Side-chain replacements in a nanobody designed against a MarR-type protein

The target is a bacterial HTH marR-type domain-containing protein.

Target sequence: MSPSSVKPSTARNQVNVIDLKKLDPLDDALALMYFGWRGMTRAADEYLATVGLSRVHHRILYAVLRGDGITMSDLLAILQISKQALHRPMKQLLDEGYVAVKRDPARHRFKILELTPAGRTVERIASGHERKIMARAFKKAGAGSQAAWSAVMAEAARD

Starting nanobody, numbered sequentially along the chain: QVQLQESGGGLVQAGGSLRLSCAAAGRTSSLVEIGWFRQAPGKEREFVGTMRWSTGRTYYADSVKGRFIISRDNAKNTVYLQMNSLKPEDTAVYYCAASLWLFRTSPLVIYWGQGTQVTVSS

Backbone model:
């Protein structure tokens, strides 16, 4: 546990660089969560904008593609957003032909979501951009980094 | 938080049956699947089976297909593992597990119960 390096910068202007309240050593981890997410999603978001979609749409497409018969209730649980917040982006995805609703063939009273071919294409391109960034990051960070990162992220995801 | 509590473990003869229960409590609104893992002595924890909370759809490891059945109480928040045709190889600590996603591996499991011992004698 090494404290962040506190160097006496020049005595001139020391007040300009010193926060009167010392930062917690974990503040870098908090900031890296935000900036890492931004870096991972930037190219995907640029692509999504070319088809009139945004971050929230990709979250929906991602969950539906990988969900193997996901219901609206499942989607709300995964996204942790209100039914009202889901309404407009889902309506757009349905109207523009990226998502379809069908009856679950095994449980006919349930409606499930699936991606159309156009939806699958958009999702795979967007995720492709994100996977590329993450693969490069893990490779640069070295062996074992992905396992350690996964353990940390899983612990942080607990309620 | 979500708390998971297993019960129903015990000693049973080969060929016999046993039913485990898993009660889920706390903030369960974010859960997508709930299911079972097991860990035999000296082995890694392995997937047994899971149930999609919204539809009841189940998925099982090959080693238990046809012998184990996951079901739930109509009142919600309790899941069962009915284990039939038990073999000595089924001896393990059984864990209830819950996930915010569709799990088939341990890294996606977010909540674990404390475990209940099942011992199958020959």
């Amino acid at each position: 546990m090494s404290p962040s390096s506190v160097k006496p910068s020049t005595a001139r202007n020391q007040v300009n660089v010193i926060d009167l309240k010392k930062l917690d050593p974990l503040d870098d981890a908090l900031a890296l969560m935000y900036f890492g997410w931004r870096g991972m999603t930037r190219a995907a978001d640029e692509y999504l904008a070319t088809v009139g979609l945004s971050r929230v749409h990709h979250r929906i497409l991602y969950a539906v593609l990988r969900g193997d018969g996901i219901t609206m209730s499942d989607l709300l649980a995964i996204l942790q957003i209100s039914k009202q917040a889901l309404h407009r982006p889902m309506k757009q995805l349905l109207d523009e032909g990226y998502v379809a609703v069908k009856r679950d063939p095994a449980r006919h009273r349930f409606k499930i979501l699936e991606l159309t071919p156009a939806g699958r294409t958009v999702e795979r391109i967007a995720s492709g951009h994100e996977r590329k960034i993450m693969a490069r990051a893990f490779k640069k960070a070295g062996a074992g980094s992905q396992a350690a990162w996964s353990a940390v992220m899983a612990e942080a995801a607990r309620d | 938080q979500v708390q998971l509590q297993e019960s129903g473990g015990g000693l049973v003869q080969a060929g016999g049956s046993l039913r485990l229960s898993c009660a889920a409590a706390g903030r369960t609104s974010s859960l997508v699947e709930i299911g079972w893992f097991r860990q035999a002595p000296g082995k890694e924890r392995e997937f047994v089976g899971t149930m999609r909370w919204s539809t009841g759809r189940t998925y099982y490891a090959d080693s238990v297909k046809g012998r184990f059945i996951i079901s739930r109480d109509n009142a919600k928040n309790t899941v069962y593992l009915q284990m039939n045709s038990l073999k000595p190889e089924d001896t393990a600590v059984y864990y209830c597990a819950a996930s915010l996603w569709l799990f088939r591996t341990s890294p996606l499991v977010i909540y674990w119960g404390q475990g209940t011992q099942v011992t199958v004698s020959s």

All structures and effects described here are computed predictions, not measurements, and real binding may differ.

The first design makes the replacement Gly56Ser in the binder's CDR2, which seems not to matter for predicted binding. Glycine only grazes target Arg107, and serine does the same, so the added hydroxyl finds no evident partner. The starting nanobody remains the parent, meaning the best design so far and the one on which the next is built.

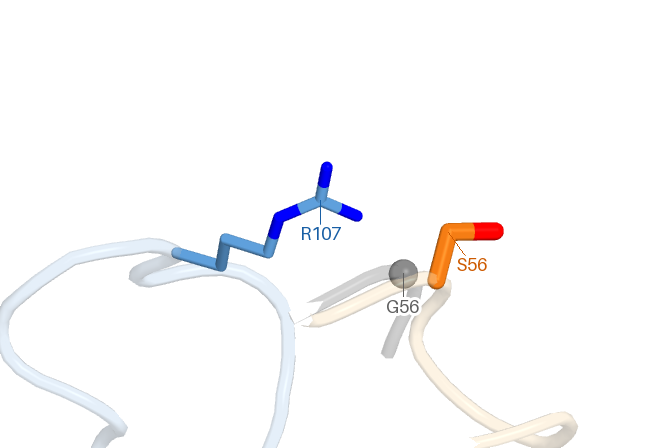
Gly56Ser beside target Arg107, with the old side chain in gray, the new one in orange and target residues in blue. These views use one predicted model apiece and draw its polar contacts as dashes; the text goes by what most predictions agree on, which may be fewer bonds.

Modelling Arg27Tyr, in CDR1, suggests unchanged binding to the target. The arginine has only a marginal contact with target Asp159, and the tyrosine has no lasting contact at all. Opposite charges that merely lie near each other need not contribute much, and the parent is kept.

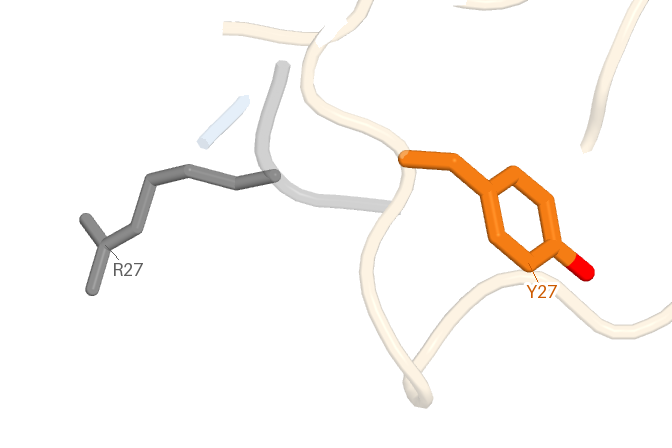
Arg27Tyr, with the old binder laid onto the new pose and no target residue near enough to draw.

For Arg57Thr, in CDR2, the prediction is that binding is unaffected. Arg57 forms a salt bridge with target Asp68 and a hydrogen bond to its backbone, whereas the shorter threonine only brushes target Arg107. Binder Arg52 also loses its hydrogen bond to target Gly67, and binder Ile110 its packing on target Ala157. The contacts do not explain why these losses cost so little. Arg57 stays.

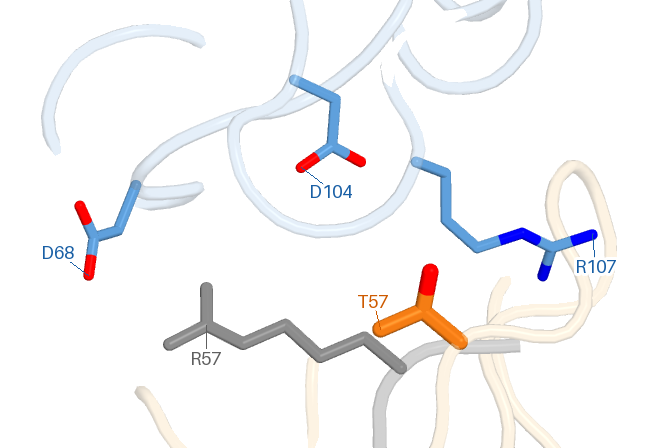
Arg57Thr with target Asp68, Asp104 and Arg107.

With Ser54Thr, also in CDR2, the binder is expected to bind the target as before. Both side chains carry a hydroxyl, and both form a hydrogen bond to target Asp74. The extra methyl group appears to be accommodated without benefit, so the parent keeps serine.

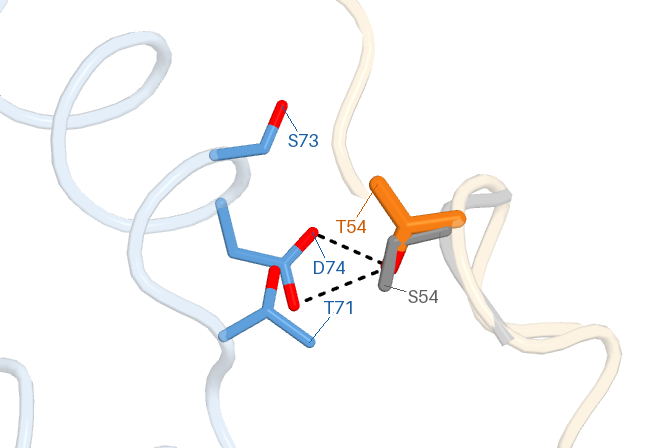
Ser54Thr with target Thr71, Ser73 and Asp74.

The Arg52Asn variant, altered in the same loop, is predicted to bind the target worse. In the parent, Arg52 donates a hydrogen bond to the backbone of target Gly67 and forms a salt bridge with target Asp74. The variant cannot be placed reliably on the target, so its contacts are unknown. Asparagine probably lacks the reach and charge to serve both partners, and it is not adopted.

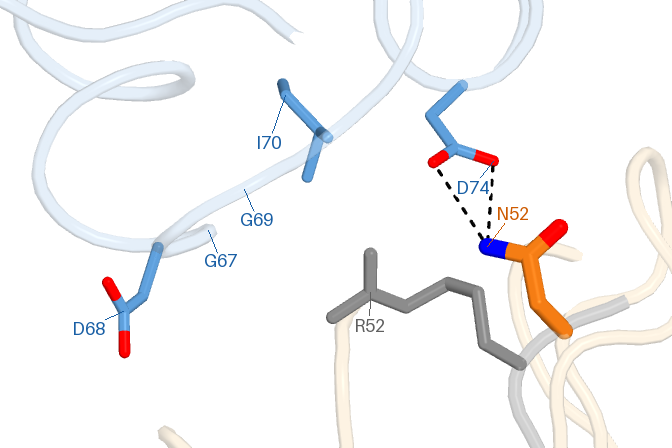
Arg52Asn with target Gly67 through Ile70 and Asp74.

Trp101Tyr, in CDR3, appears to make little difference to computed binding. Tryptophan lies against target Ala63, Arg66 and Ile78, while the smaller tyrosine retains only Ile78. An aromatic ring that reaches this nonpolar side chain may supply most of what the position needs. The parent retains tryptophan.

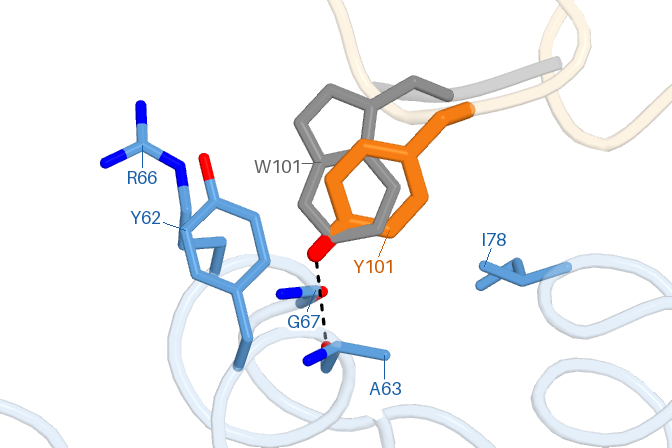
Trp101Tyr with target Tyr62, Ala63, Arg66, Gly67 and Ile78.

The calculation for Tyr111Gln, at the end of CDR3, points to unchanged binding. Either residue makes only glancing contact with target Arg158. Elsewhere, binder Thr105 gains a hydrogen bond to the backbone of target Arg66, and binder Ile110 ceases to pack against target Ala157. These shifts may offset each other or may both be minor, and the replacement is not carried forward.

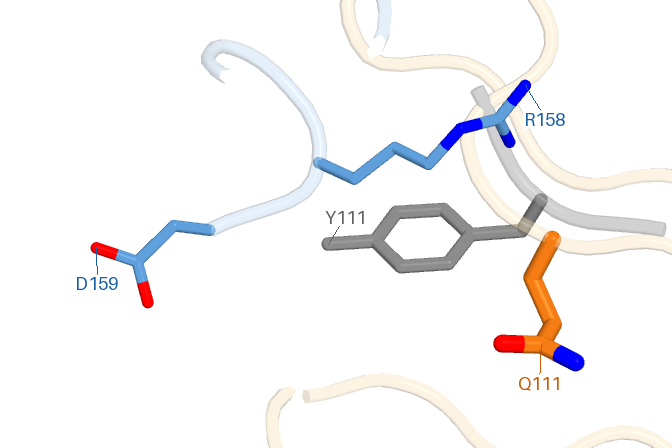
Tyr111Gln with target Arg158 and Asp159.

The predicted result of Arg52Asp, in CDR2, is much poorer binding. No dependable arrangement of the complex emerges, so the explanation rests on the parent, where arginine links target Gly67 and Asp74. Aspartate is short, like asparagine, and would also bring a negative charge toward target Asp74 and Asp68. Repulsion could account for its larger penalty. Arg52 is retained.

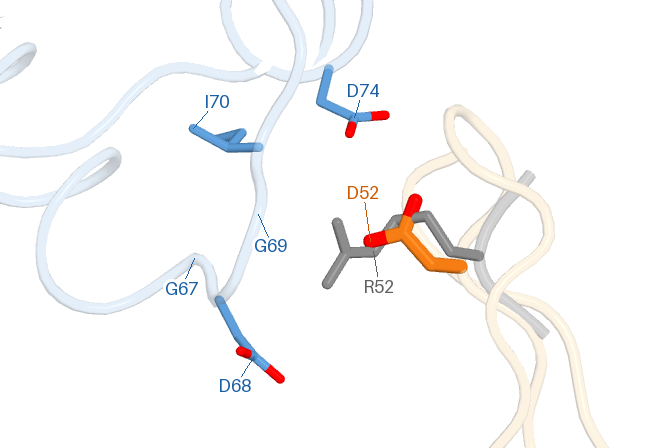
Arg52Asp laid onto the parent's pose, with target Gly67 through Ile70 and Asp74.

Carrying Ser30Tyr in CDR1, the modelled binder engages the target about as readily as before. Serine lies at the fringe of target Ala77 and Gln80, and the larger tyrosine rests against Gln80. An added contact thus need not bring an advantage, and the parent is unchanged.

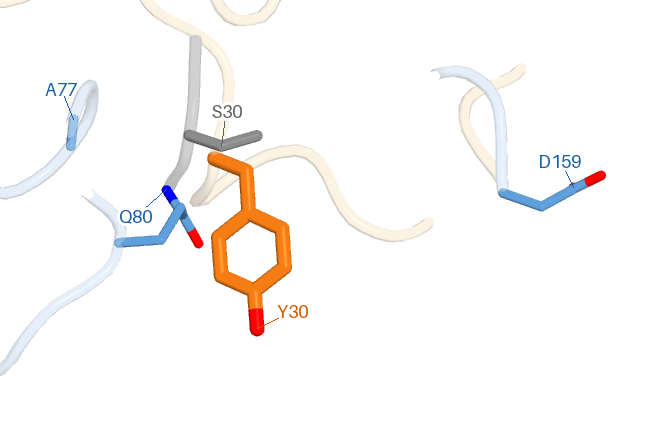
Ser30Tyr with target Ala77, Gln80 and Asp159.

The Gly56Gln variant, in CDR2, is expected to bind about the same as the parent. Glycine's faint contact with target Arg107 disappears, and glutamine settles on no other partner. Together with the serine result, this suggests a position that tolerates a polar side chain but makes no use of it. Glycine stays.

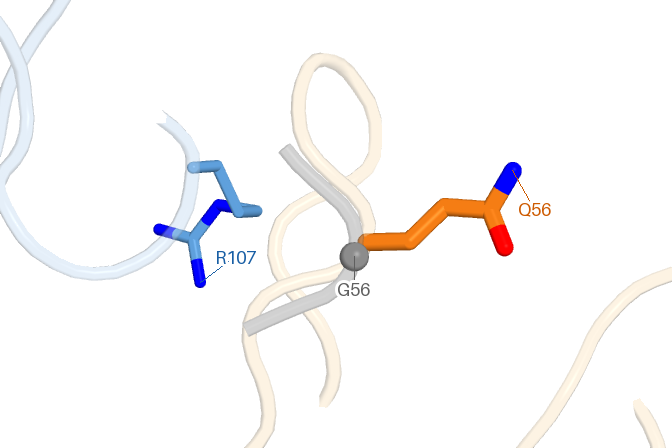
Gly56Gln with target Arg107.

Ile110Trp, in CDR3, seems to hurt predicted binding severely. The isoleucine sits against target Ala157 and Arg158, and its backbone forms a hydrogen bond to Arg158. With tryptophan, the placement of the binder is too uncertain for contacts to be assigned. The bulky indole plausibly cannot fit where the two chains approach so closely, and the design is set aside.

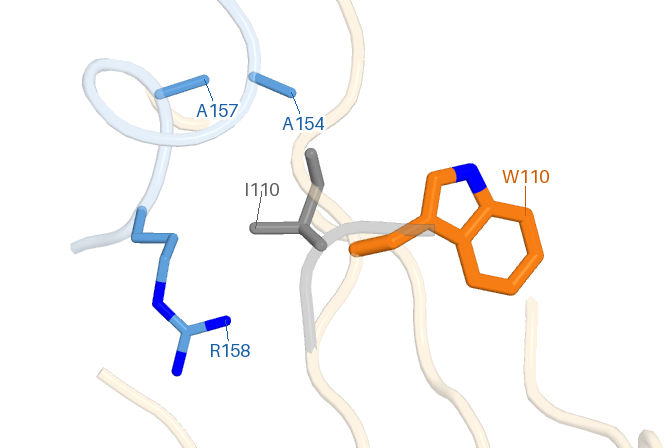
Ile110Trp laid onto the parent's pose, with target Ala154, Ala157 and Arg158.

Modelling Leu100Asn, in CDR3, suggests better binding to the target. Leucine only skims target Ile78 and Ala157, and asparagine is in similarly light contact with target Ala77, Ile78 and Gln80. These contacts do not explain the gain, although a small polar amide may suit a loosely packed site better than a hydrophobic group does. This design becomes the parent.

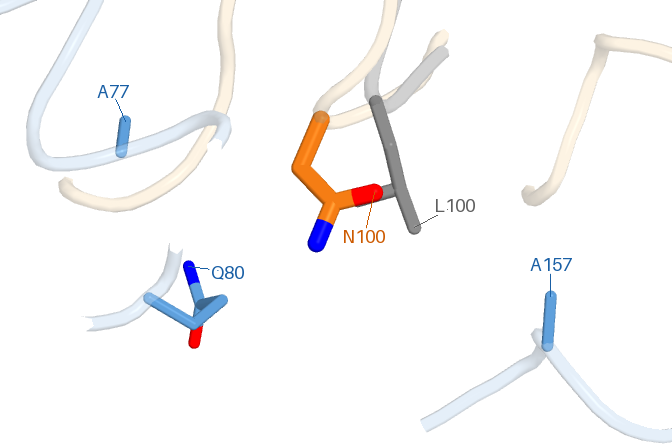
Leu100Asn with target Ala77, Gln80 and Ala157.

For Ile110Leu, in CDR3 of the new parent, the computed outcome is essentially unaltered binding. Leucine keeps the packing on target Ala157 but gives up both the packing and the backbone hydrogen bond with target Arg158. Set beside the tryptophan result, this suggests that moderate size matters more here than the exact contacts. Isoleucine remains.

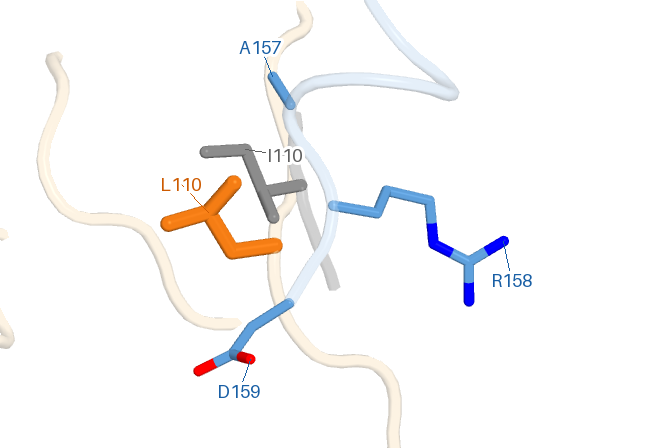
Ile110Leu with target Ala157, Arg158 and Asp159.

With Leu102Phe in CDR3, the binder is predicted to bind the target more readily. Leucine rests on target Arg66 and Gly67, and phenylalanine keeps both while extending to target Ala63, Ile70 and Ile78. The broad, flat ring probably covers this largely nonpolar patch more completely, shielding it from water. Phe102 joins Asn100 in the parent.

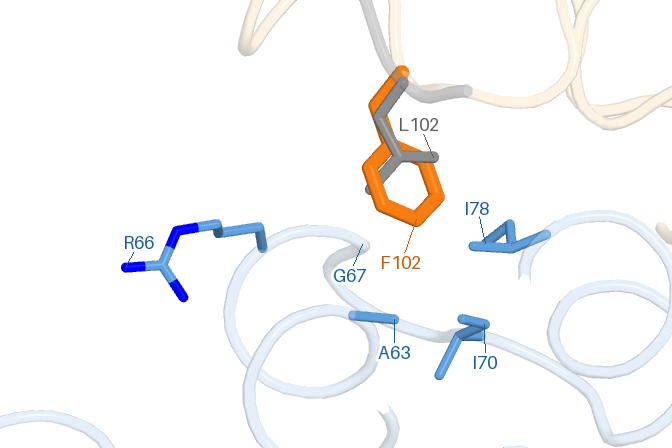
Leu102Phe with target Ala63, Arg66, Gly67, Ile70 and Ile78.

The Pro107Leu variant, further along the binder's CDR3, is expected to bind the target better. Proline makes no persistent contact, whereas leucine lies against target Ser150 and Ala154, small helix residues that leave room for a branched hydrocarbon. Hydrogen bonds also appear from binder Arg57 to the backbone of target Gly67, and between the backbone of binder Val109 and target Arg158. The gain may come from the new packing, from releasing proline's constraint on the loop, or from both. Leu107 is carried forward with Asn100 and Phe102.

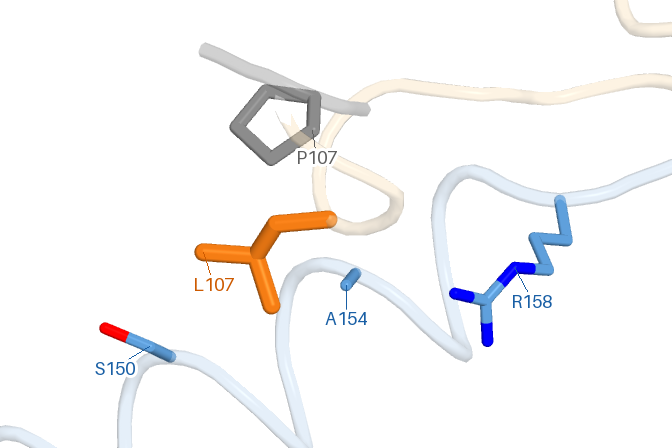
Pro107Leu, with the old binder laid onto the new pose, beside target Ser150, Ala154 and Arg158.

Leu107Glu, at the same binder position, seems to weaken modelled binding. Leucine's packing on target Ser150 and Ala154 shrinks to a slight touch on Ala154, and binder Arg57 loses its hydrogen bond to target Gly67. A carboxylate is costly to remove from water and is probably a poor match for this surface. Since glutamate also lacks proline's ring, loop freedom alone is unlikely to explain the advantage of leucine, which is kept.

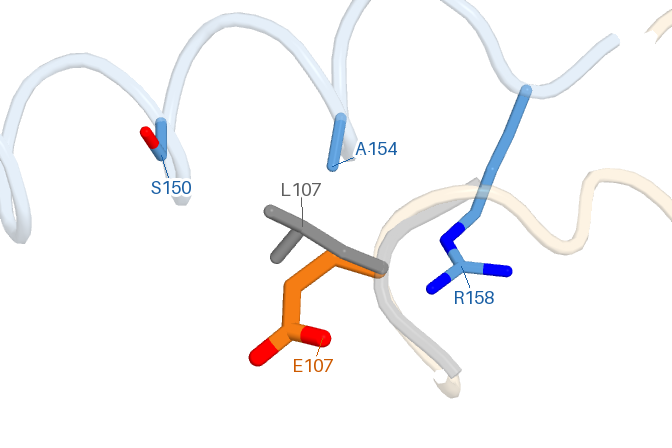
Leu107Glu with target Ser150, Ala154 and Arg158.

The calculation for Val32Gly, in CDR1, indicates far poorer binding. Valine presses against target Ile78, and glycine, with no side chain, holds no stable contact. Other links are lost as well: binder Arg57 to target Gly67, binder Trp101 to target Arg66, and binder Leu107 to target Ala154. Binder Arg57 gains a salt bridge with target Asp104, and binder Tyr59 gains packing and a hydrogen bond at target Asp68, but these do not compensate. Valine may both cover Ile78 and help seat the neighbouring loops, and it stays in the parent.

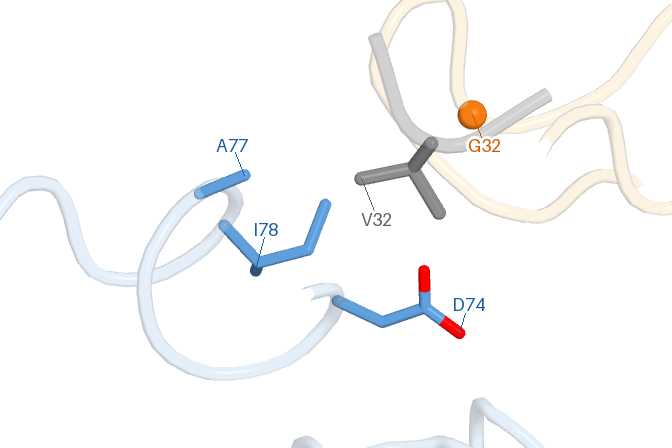
Val32Gly with target Asp74, Ala77 and Ile78.

For Phe102Tyr, in CDR3, the prediction is a large loss of binding. In the current parent, phenylalanine fits against target Arg66, Gly67, Ile70 and Ile78, while tyrosine scarcely reaches Arg66. The hydrogen bonds from binder Arg57 to target Gly67 and from binder Val109 to target Arg158 also vanish. The residues differ only by a hydroxyl, which probably finds neither room nor a polar partner in a site that accepts leucine and favors phenylalanine. The parent is retained.

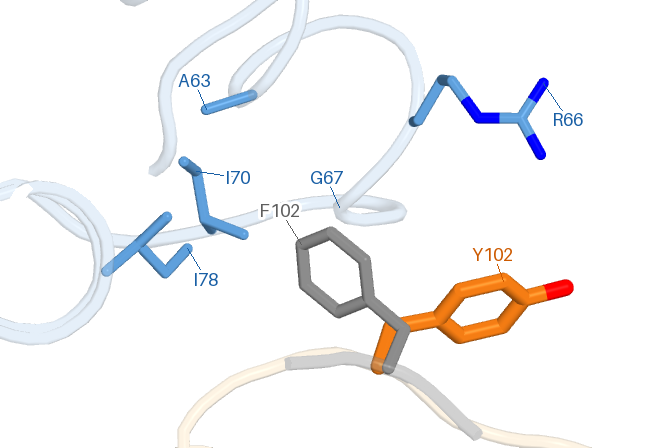
Phe102Tyr with target Ala63, Arg66, Gly67, Ile70 and Ile78.

The best design overall combines Leu100Asn, Leu102Phe and Pro107Leu, all in CDR3. It is predicted to bind far better than the starting nanobody, and its interface is modelled with confidence.

Final sequence: QVQLQESGGGLVQAGGSLRLSCAAAGRTSSLVEIGWFRQAPGKEREFVGTMRWSTGRTYYADSVKGRFIISRDNAKNTVYLQMNSLKPEDTAVYYCAASNWFFRTSLLVIYWGQGTQVTVSS

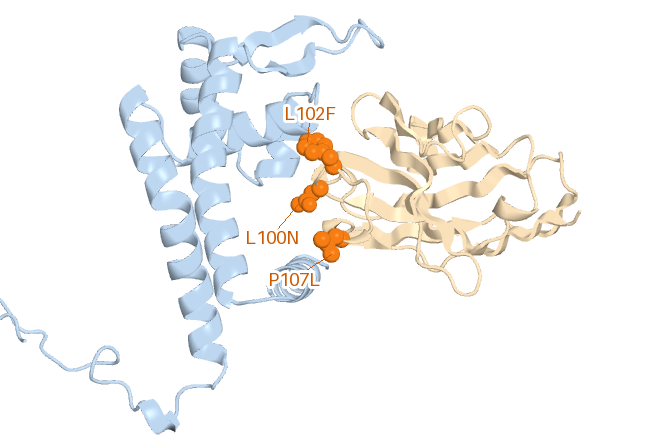
The whole final complex, with the target in pale blue, the binder in pale orange and the side chains from Leu100Asn, Leu102Phe and Pro107Leu as orange spheres.

Against this target, the predictions favor a binder that covers the surface around target Ile78, Ile70, Arg66 and Gly67 with nonpolar side chains. Binder Val32, Trp101 and Phe102 share that task. Position 101 also accepts tyrosine, whereas position 102 does best with a ring that has no hydroxyl. Along the target stretch from Ser150 to Arg158, the preference is for medium-sized aliphatic residues, with leucine at binder position 107 and isoleucine or leucine at 110. Asparagine is favored over leucine at binder position 100, for reasons that remain unclear.

On the polar side, the predictions favor arginine at binder position 52. It keeps its hydrogen bond to the backbone of target Gly67 in the final complex, although its initial salt bridge is no longer seen. A small hydroxyl side chain at binder position 54 pairs with target Asp74, while the replacements tried at binder positions 27, 30, 56, 57 and 111 make little difference. The binder residues that the predictions advise against are glycine at 32, asparagine and especially aspartate at 52, tyrosine at 102, glutamate at 107 and tryptophan at 110.